The target was an unannotated protein from an Actinomycetes bacterium, possibly a single domain of it.

Target sequence: MEPLRWALMEASSLNIHQVSFTSSLANTAIDAAERELHVRYGPFAELPGLEASTFEPPTGVFLVATNSLGVVGGVGVRGITPHIGEVKRLWVHDEARRQGVASSLMSAVEEASCDLGFSMLVLETGPLQPEAVSLYHSLGFDQVDELPVSVSTHHEAIRFTKQIRA

Starting nanobody, numbered sequentially along the chain: QVQLVESGGGSAQPGGSLRLSCAVSGSISDVIVMGWFRQAPGKQRELVARIKGRSGGTNYADSVKGRFTISRDNGWNTVYLQSNSLKPEDSAVYYCNVMELGSFIGDVFDYWGQGTQVTVSS

Predicted starting complex, target first:
Amino acid sequence: MEPLRWALMEASSLNIHQVSFTSSLANTAIDAAERELHVRYGPFAELPGLEASTFEPPTGVFLVATNSLGVVGGVGVRGITPHIGEVKRLWVHDEARRQGVASSLMSAVEEASCDLGFSMLVLETGPLQPEAVSLYHSLGFDQVDELPVSVSTHHEAIRFTKQIRA
Amino acid sequence: QVQLVESGGGSAQPGGSLRLSCAVSGSISDVIVMGWFRQAPGKQRELVARIKGRSGGTNYADSVKGRFTISRDNGWNTVYLQSNSLKPEDSAVYYCNVMELGSFIGDVFDYWGQGTQVTVSS
Repeated sequence: MEPLRWALMEASSLNIHQVSFTSSLANTAIDAAERELHVRYGPFAELPGLEASTFEPPTGVFLVATNSLGVVGGVGVRGITPHIGEVKRLWVHDEARRQGVASSLMSAVEEASCDLGFSMLVLETGPLQPEAVSLYHSLGFDQVDELPVSVSTHHEAIRFTKQIRA
Repeated sequence: QVQLVESGGGSAQPGGSLRLSCAVSGSISDVIVMGWFRQAPGKQRELVARIKGRSGGTNYADSVKGRFTISRDNGWNTVYLQSNSLKPEDSAVYYCNVMELGSFIGDVFDYWGQGTQVTVSS
């Protein structure tokens, strides 16, 4: 008599959509990520504002991941130079962890970044984020002492680059 | 490297005003919150005022509501605290704080200034 909801979750396929940053799907993802930010940092925290064009072709891209229960993650890339993109707004819903969502989002955004003409992706993370560090290594990012471009000057940031096919 | 430099502190008479400024130097792009905190001798650091990076929404401690105003100037990456109707209990070291979002949503960089003294005579 009980619904088979959790069994259907396991059977759900993951879909990744390239979307306009102003679309309803992107807004749904941003709202979900902001709720998680509230949980971590309190109800006053909100995602930083961005120009709509930041994650739009030809200089950027935004992706959303969905399954049968709705939006489960997102990621964007913004151009820092014509050939270098910065990964931003990586988020995976807590209930969708360990289902390959982050890996799928990163693979898809890498492919989209190549299509936009980027040859390198860069990102930064804090020193006390071992799960994030492990993820980036598993995705083929290399830790470096300095990025080839300045995206943040926080002295304790851990910096990663990945060469991607042009 | 991002650095926060407070200025505008000093001495004031009761009922007087001071305008505190916090200059944000370096490259910073994904600001979540900017704020002012204060710490009097023998007390814990307490929130004074915060302003959201995106919407500009503000939040004040009850003890300063109606007397203090936080604002920011996006063109110069500066946050201000206009402190009016000052009282002796406002005497403290005032600290600027900025929170910046990293690449992953759960990853935040936290910046603090060195502090500026505000002293209101009794």

All structures and substitution effects were inferred from computed predictions rather than measured.

## Trial 1: position 104

The substitution p.Phe104Glu replaced a CDR3 ring that rested against target Leu90. It was predicted to be neutral and was not adopted. Glu104 still touched target Leu90, reached Ala132 and hydrogen-bonded to Thr125 and Tyr136. These bonds may only have offset the cost of taking a carboxylate out of water.

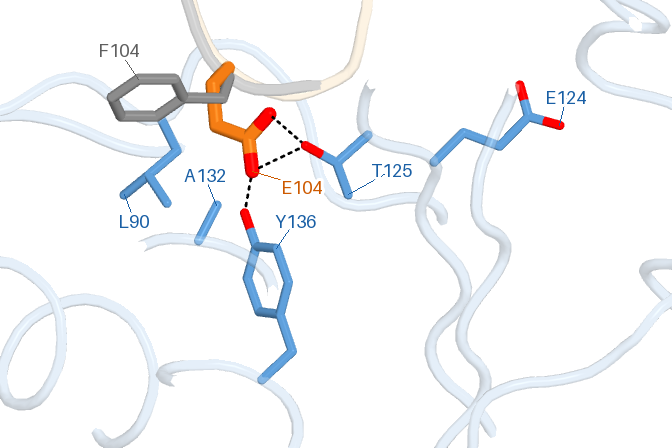
The site of p.Phe104Glu, with the old side chain gray, the new one orange, and target Leu90, Thr125, Ala132 and Tyr136 blue. These views use one predicted model apiece and draw its polar contacts as dashes; the text counts only contacts that most of the models share.

## Trial 2: positions 30, 52, 101 and 105

This trial combined p.Asp30Gln, p.Lys52Arg, p.Leu101Glu and p.Ile105Met. Asp30 had formed salt bridges with target Lys88 and Arg89, and Lys52 with target Glu46. Leu101 had touched target Pro48 and Arg89, and Ile105 target Ala33, Leu47, Arg89 and Trp91. The design ranked worse. Arg52 and Met105 preserved their predecessors' contacts, and Glu101 paired with target Arg89. Uncharged Gln30 lost its salt bridges, a possible but unisolated cause.

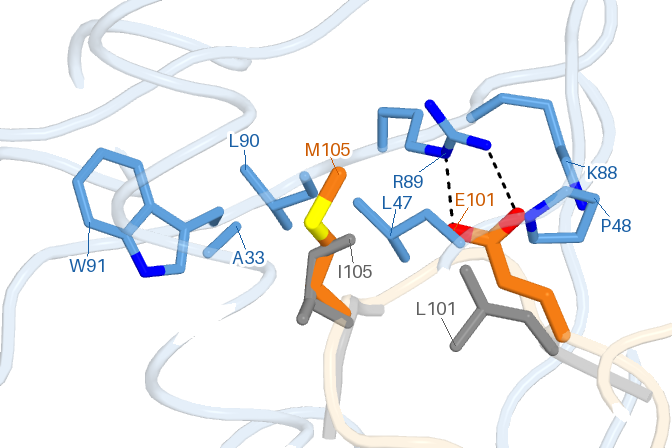
The sites of p.Ile105Met and p.Leu101Glu, with target Ala33, Leu47, Pro48, Arg89 and Trp91.

## Trial 3: positions 33 and 103–105

Here p.Val33Ser, at a contact with target Phe44, accompanied p.Ser103Trp, p.Phe104Ile and p.Ile105Ala. Ser103 had hydrogen-bonded to the backbone of target Val87, Arg89, Leu90 and Glu124, while Phe104 and Ile105 packed around target Leu90 and Trp91. The calculation disfavored the combination. The nanobody shifted, with Trp103 lying near target His154, Ile104 against Gln129 and Ala105 retaining only Trp91. Tryptophan was probably too bulky for the serine's site, and the loop's backbone pairing disappeared.

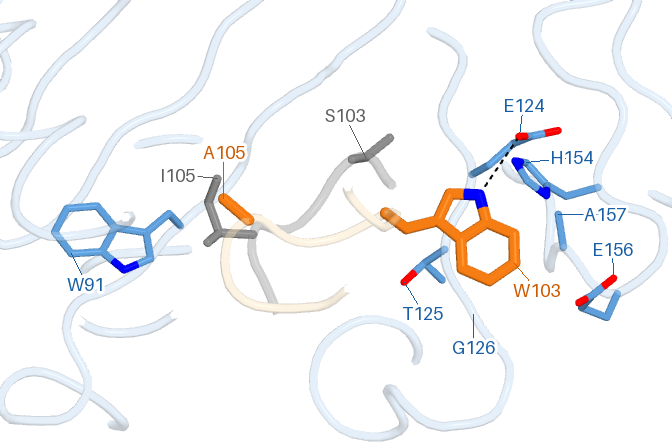
The sites of p.Ser103Trp and p.Ile105Ala, with target Trp91, Glu124, His154 and Ala157.

## Trial 4: positions 32, 101, 103 and 111

The substitutions were p.Ile32Ser, p.Leu101Met, p.Ser103Gln and p.Tyr111Gly. Ile32 and Leu101 had flanked target Pro48, Ser103 had bonded to the target backbone, and Tyr111 had leaned on target His154. This variant ranked far worse, and no reliable complex was obtained. Lost packing and crowding at binder position 103 were both plausible causes.

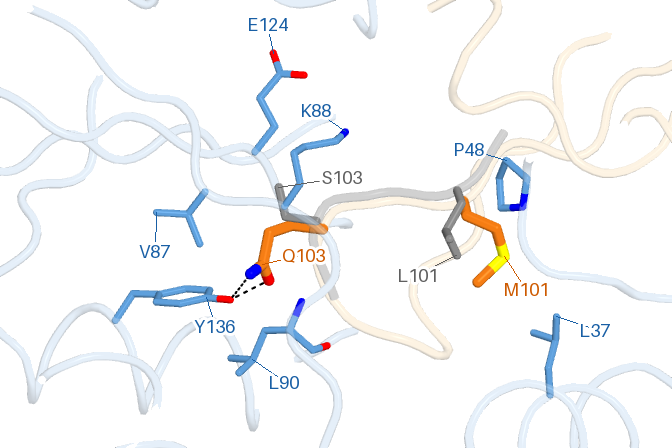
The sites of p.Ser103Gln and p.Leu101Met, with target Pro48, Val87, Lys88 and Glu124.

## Trial 5: position 54

In CDR2, p.Arg54Gln replaced an arginine that formed salt bridges with target Glu34 and Glu46 and hydrogen-bonded to the Leu47 backbone. It was predicted to be deleterious. Gln54 stayed against target Glu46 and Pro48 but lost those interactions, and binder Lys52 also lost its bridge to target Glu46. In this orientation, the acidic patch apparently benefited from a positive partner.

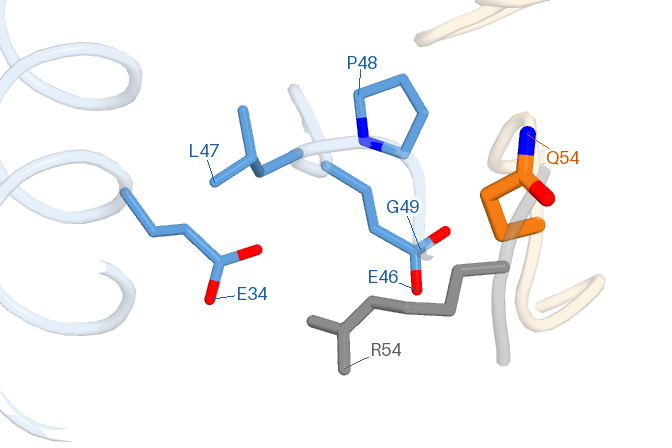
The site of p.Arg54Gln, with target Glu34, Glu46, Leu47 and Pro48.

## Trial 6: position 55

The neighboring p.Ser55Thr added a methyl group to a residue hydrogen-bonded to target Glu46. The ranking was essentially unchanged, and the baseline stood. Thr55 retained the bonding and added some packing on that glutamate, suggesting that either small hydroxyl residue could serve.

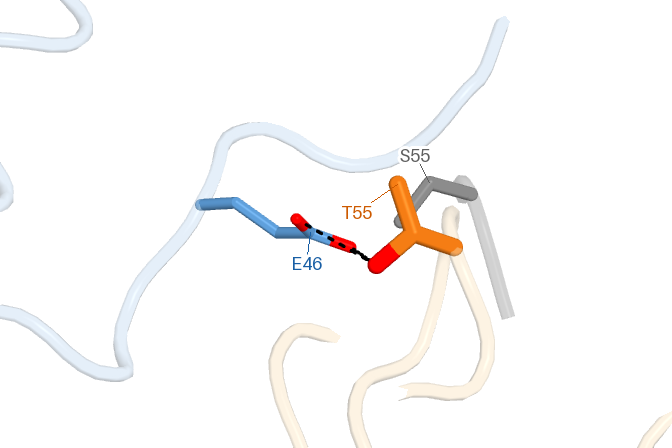
The site of p.Ser55Thr, with target Glu46.

## Trial 7: positions 32, 103 and 104

Next came p.Ile32Ala, p.Ser103Asn and p.Phe104Tyr. The original residues had contacted, respectively, target Ala45 and Pro48, the backbone around target Val87, and target Leu90. The calculation strongly disfavored the set and could not place the nanobody with confidence. Even asparagine may have been too large at binder position 103, although its effect was not isolated.

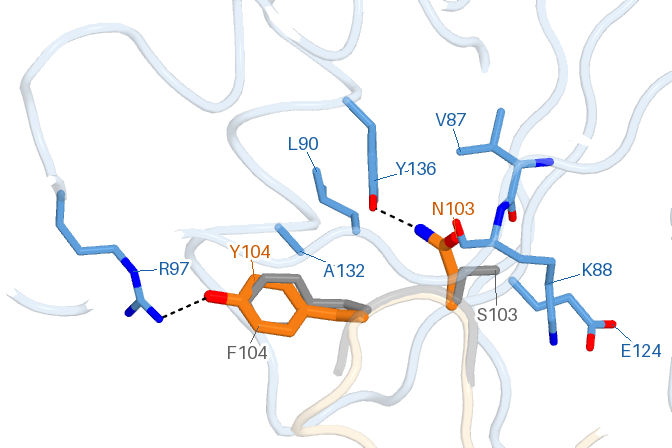
The sites of p.Ser103Asn and p.Phe104Tyr, with target Val87, Leu90, Glu124 and Tyr136.

## Trial 8: positions 54, 101 and 107

This trial joined p.Arg54Val, p.Leu101Ile and p.Asp107Asn. Arg54 had bridged target Glu34 and Glu46, Leu101 had touched target Pro48 and Arg89, and Asp107 had hydrogen-bonded to target Thr125 and Gly126. The result ranked far worse, with no dependable binding mode. Removing the arginine's charge may have contributed, as in trial 5.

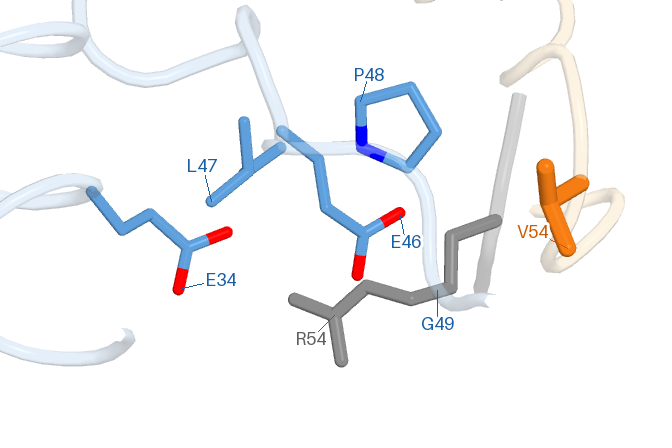
The site of p.Arg54Val, with target Glu34, Glu46 and Pro48.

## Trial 9: positions 99, 102, 103 and 106

CDR3 received p.Met99Phe, p.Gly102Arg, p.Ser103Gly and p.Gly106Ser. Met99 and Gly102 had only grazed target Tyr41 and Lys88, respectively; Ser103 had bonded to the target backbone, and the Gly106 backbone to target Tyr41. The set was predicted to be strongly deleterious, leaving the docking uncertain. Replacing the glycines may have distorted the loop, and Gly103 lacked a hydroxyl for hydrogen bonding.

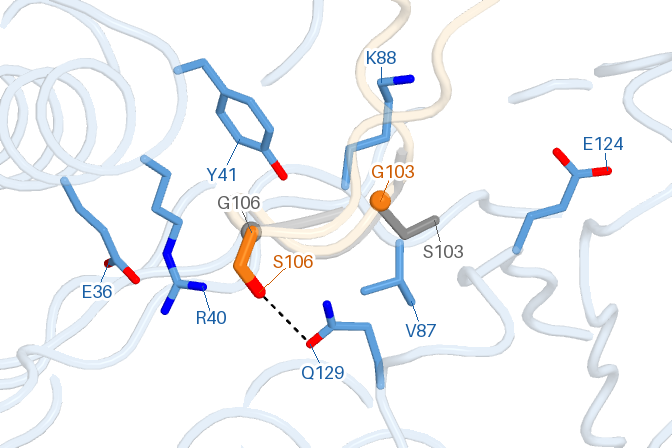
The sites of p.Ser103Gly and p.Gly106Ser, with target Tyr41, Val87 and Glu124.

## Trial 10: positions 30, 54 and 59

The substitutions p.Asp30Ala, p.Arg54Lys and p.Asn59Phe altered, respectively, the partners of target Lys88 and Arg89, of target Glu34 and Glu46, and of target Phe44. The design ranked far worse and yielded no trustworthy arrangement. Lys54 preserved the positive charge, so that alone could not offset the combined changes.

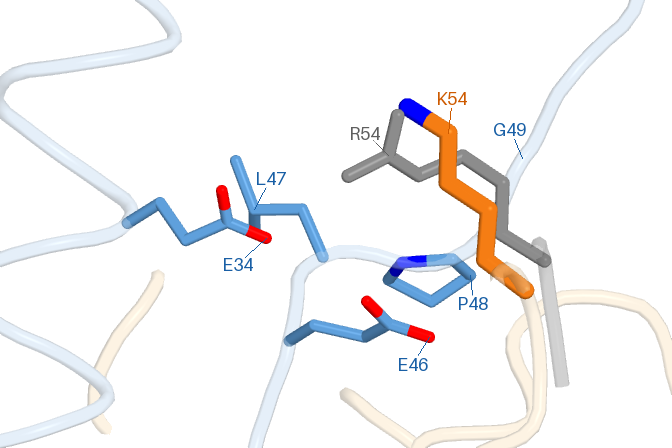
The site of p.Arg54Lys, with target Glu34, Glu46 and Leu47.

## Trial 11: positions 27, 58, 59 and 101

Here p.Ser27Asn and p.Thr58Ser, at marginal contacts with target Ser150–Thr153 and Phe44, accompanied p.Asn59Leu and p.Leu101Gln. Asn59 had rested on target Phe44, and Leu101 on target Pro48 and Arg89. The combination was disfavored by the calculation. Leu59 remained on target Phe44, while Gln101 exchanged packing on target Arg89 for a backbone hydrogen bond to Lys88. Salt bridges from binder Asp30 to target Arg89 and from binder Lys52 to target Glu46 disappeared, but the contacts identified no clear cause.

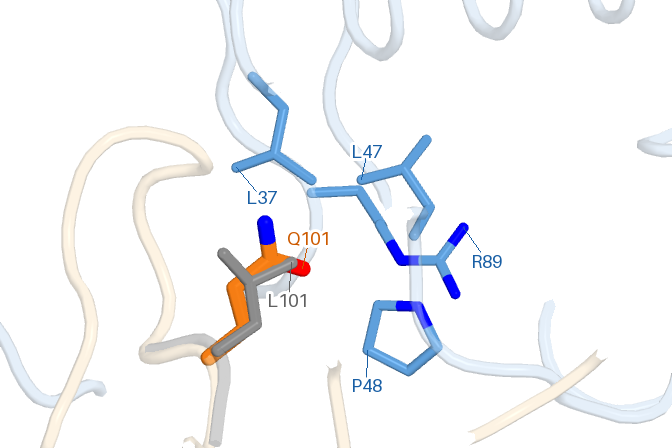
The site of p.Leu101Gln, with target Leu47, Pro48 and Arg89.

## Trial 12: positions 27, 55, 101 and 104

This trial brought together p.Ser27Lys, p.Ser55Thr, p.Leu101Glu and p.Phe104Glu. Ser27 had brushed the target's Ser150 loop, Ser55 had bonded to target Glu46, and Leu101 and Phe104 had packed on target Arg89 and Leu90, respectively. The design ranked better and became the baseline. Lys27 hydrogen-bonded to the backbone of target Ser150, Glu101 formed a salt bridge with target Arg89, and Glu104 again bonded to target Thr125 and Tyr136. Because Thr55 and Glu104 had each been neutral alone, the gain probably involved Lys27, Glu101 or a joint effect. The salt bridges lost in trial 11 were also absent here, so they were apparently dispensable.

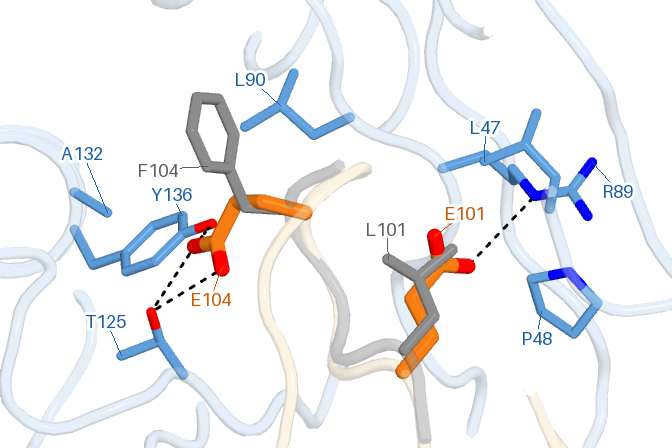
The sites of p.Phe104Glu and p.Leu101Glu, with target Arg89, Leu90, Thr125 and Tyr136.

## Trial 13: positions 27, 103 and 105

The reversion p.Lys27Ser, at the contact with target Ser150, accompanied p.Ser103Asp and p.Ile105Gly. Ser103 had bonded to target Val87 and Glu124, and Ile105 had occupied a largely hydrophobic site including target Ala33, Leu37, Leu47 and Trp91. The calculation strongly disfavored this variant and gave no convincing complex. Glycine would have left that site empty, while aspartate would have placed a charge against backbone carbonyls.

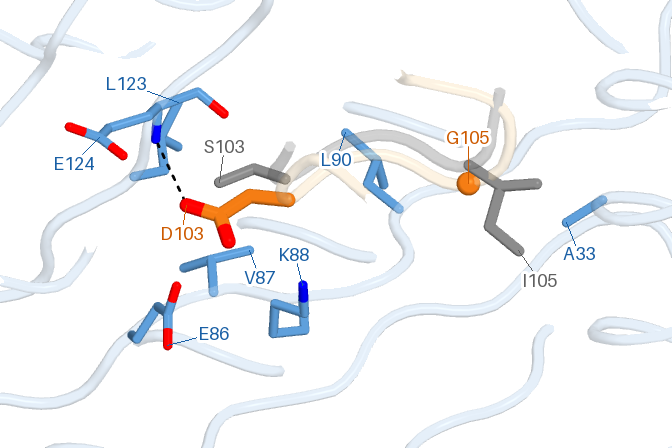
The sites of p.Ser103Asp and p.Ile105Gly, with target Ala33, Val87, Leu90 and Glu124.

## Trial 14: position 109

The single substitution p.Phe109Asp replaced a ring seated against target Thr125, Gly126, His154 and Ala157. It was predicted to be strongly deleterious, and the nanobody could no longer be positioned reliably. A short, charged side chain presumably could not reproduce the ring's broad nonpolar contact and may have been repelled by nearby target glutamates.

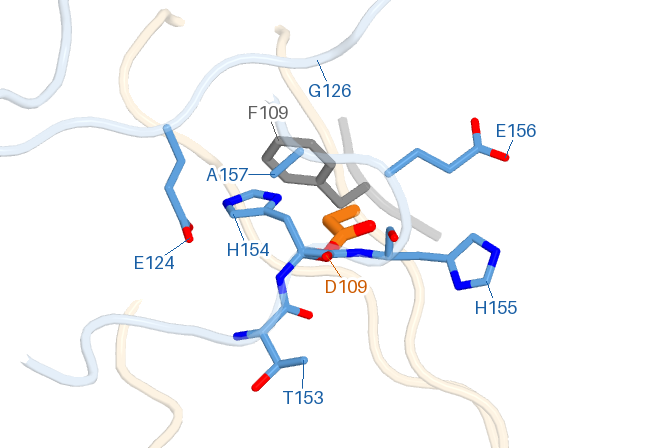
The site of p.Phe109Asp, with target Gly126, His154, Glu156 and Ala157.

## Trial 15: positions 27, 102 and 103

The substitutions p.Lys27Ser and p.Ser103Asp recurred, now with p.Gly102Phe. Lys27 had bonded to target Ser150, Gly102 to target Lys88, and Ser103 to the adjoining target backbone. Relative to the baseline, the design ranked far worse, and its placement was unresolved. Retaining binder Ile105 was thus insufficient; the charge of Asp103 or the bulk of Phe102 may have prevented the loop's close approach.

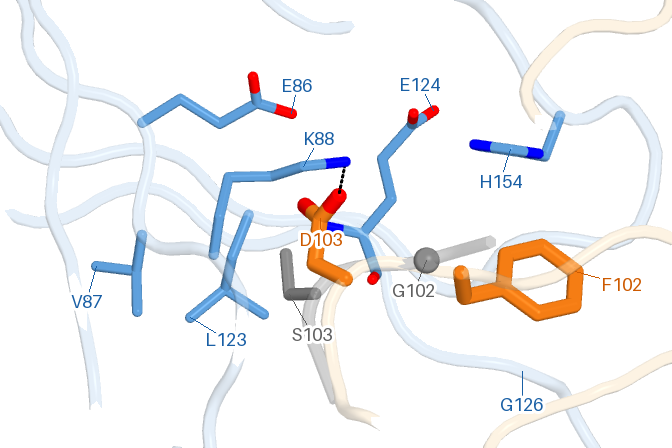
The sites of p.Ser103Asp and p.Gly102Phe, with target Val87, Lys88, Glu124 and His154.

## Trial 16: position 107

The substitution p.Asp107Val replaced a carboxylate hydrogen-bonded to target Thr125 and the Gly126 backbone. It was predicted to be beneficial and entered the baseline. Val107 lost those bonds but still packed on target Thr125 and Gln129, and binder Ser103 gained contact with target Leu123. The aspartate's bonds may not have repaid the cost of partly burying its charge.

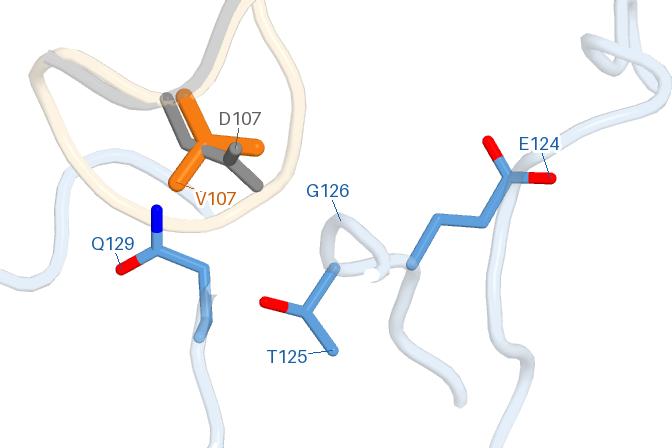
The site of p.Asp107Val, with target Thr125, Gly126 and Gln129.

## Trial 17: positions 32, 53 and 54

This trial combined p.Ile32Val, p.Gly53Ser and p.Arg54Ser. Ile32 had rested on target Pro48, Gly53 had skimmed target Glu46, and Arg54 had bridged target Glu34 and Glu46. The calculation favored the design, which became the baseline. The nanobody shifted: Val32 scarcely reached target Pro48, Ser53 made no consistent contact, and Ser54 hydrogen-bonded to the backbone of target Gly49. Binder Val31, Val33 and Phe37 gained packing on target Leu50, Pro48 and Tyr41, respectively. Unlike trial 5, the arginine's removal came with a new orientation, which probably compensated, although no single substitution could be credited.

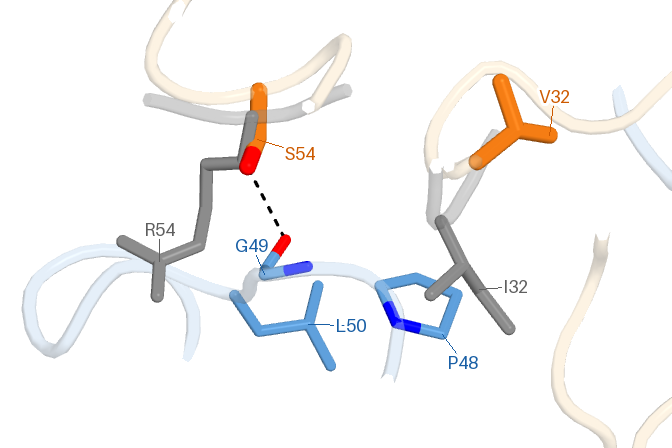
The sites of p.Arg54Ser and p.Ile32Val, with the previous binder overlaid on the new pose beside target Pro48, Gly49 and Leu50.

## Final design and target preferences

The design from trial 17 was the best overall, ranking far better than the start, with a confidently predicted interface. It carried p.Ser27Lys, p.Ile32Val, p.Gly53Ser, p.Arg54Ser, p.Ser55Thr, p.Leu101Glu, p.Phe104Glu and p.Asp107Val.

Final sequence: QVQLVESGGGSAQPGGSLRLSCAVSGKISDVVVMGWFRQAPGKQRELVARIKSSTGGTNYADSVKGRFTISRDNGWNTVYLQSNSLKPEDSAVYYCNVMEEGSEIGVVFDYWGQGTQVTVSS

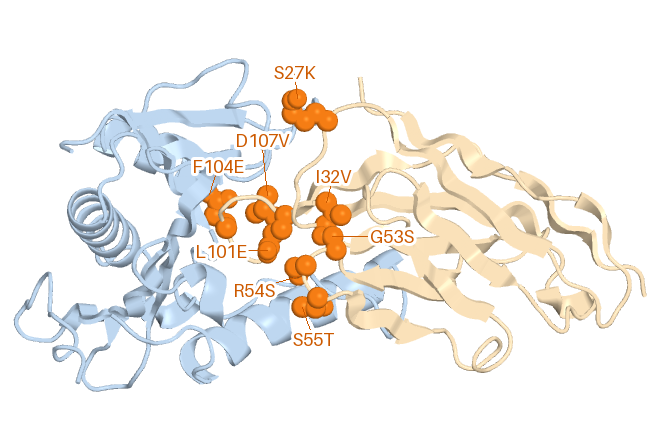
The final complex, with the target pale blue, the binder pale orange and side chains differing from the start as orange spheres.

The predictions favored a CDR3 whose backbone paired with target Lys88–Leu90 through binder residues 101–105. Gly102, the small hydroxyl of Ser103, and hydrophobic Ile105 beside target Trp91 were best retained, although these positions were only varied in combinations. Single substitutions supported an aromatic ring over aspartate at binder position 109, against target His154 and Ala157, and a small nonpolar residue at 107, beside target Gln129. Position 104 accepted phenylalanine or glutamate, and 55 serine or threonine.

Around this core, the favored design set Glu101 against target Arg89, Arg50 and Lys52 against target Glu46, and framework residues against target Tyr41 and Phe44. Binder Arg54 appeared useful only in the earlier orientation. The predictions argued against enlarging or charging binder position 103, truncating Ile105, placing an acid at 109, and assuming that more hydrogen bonds or salt bridges necessarily made a better design.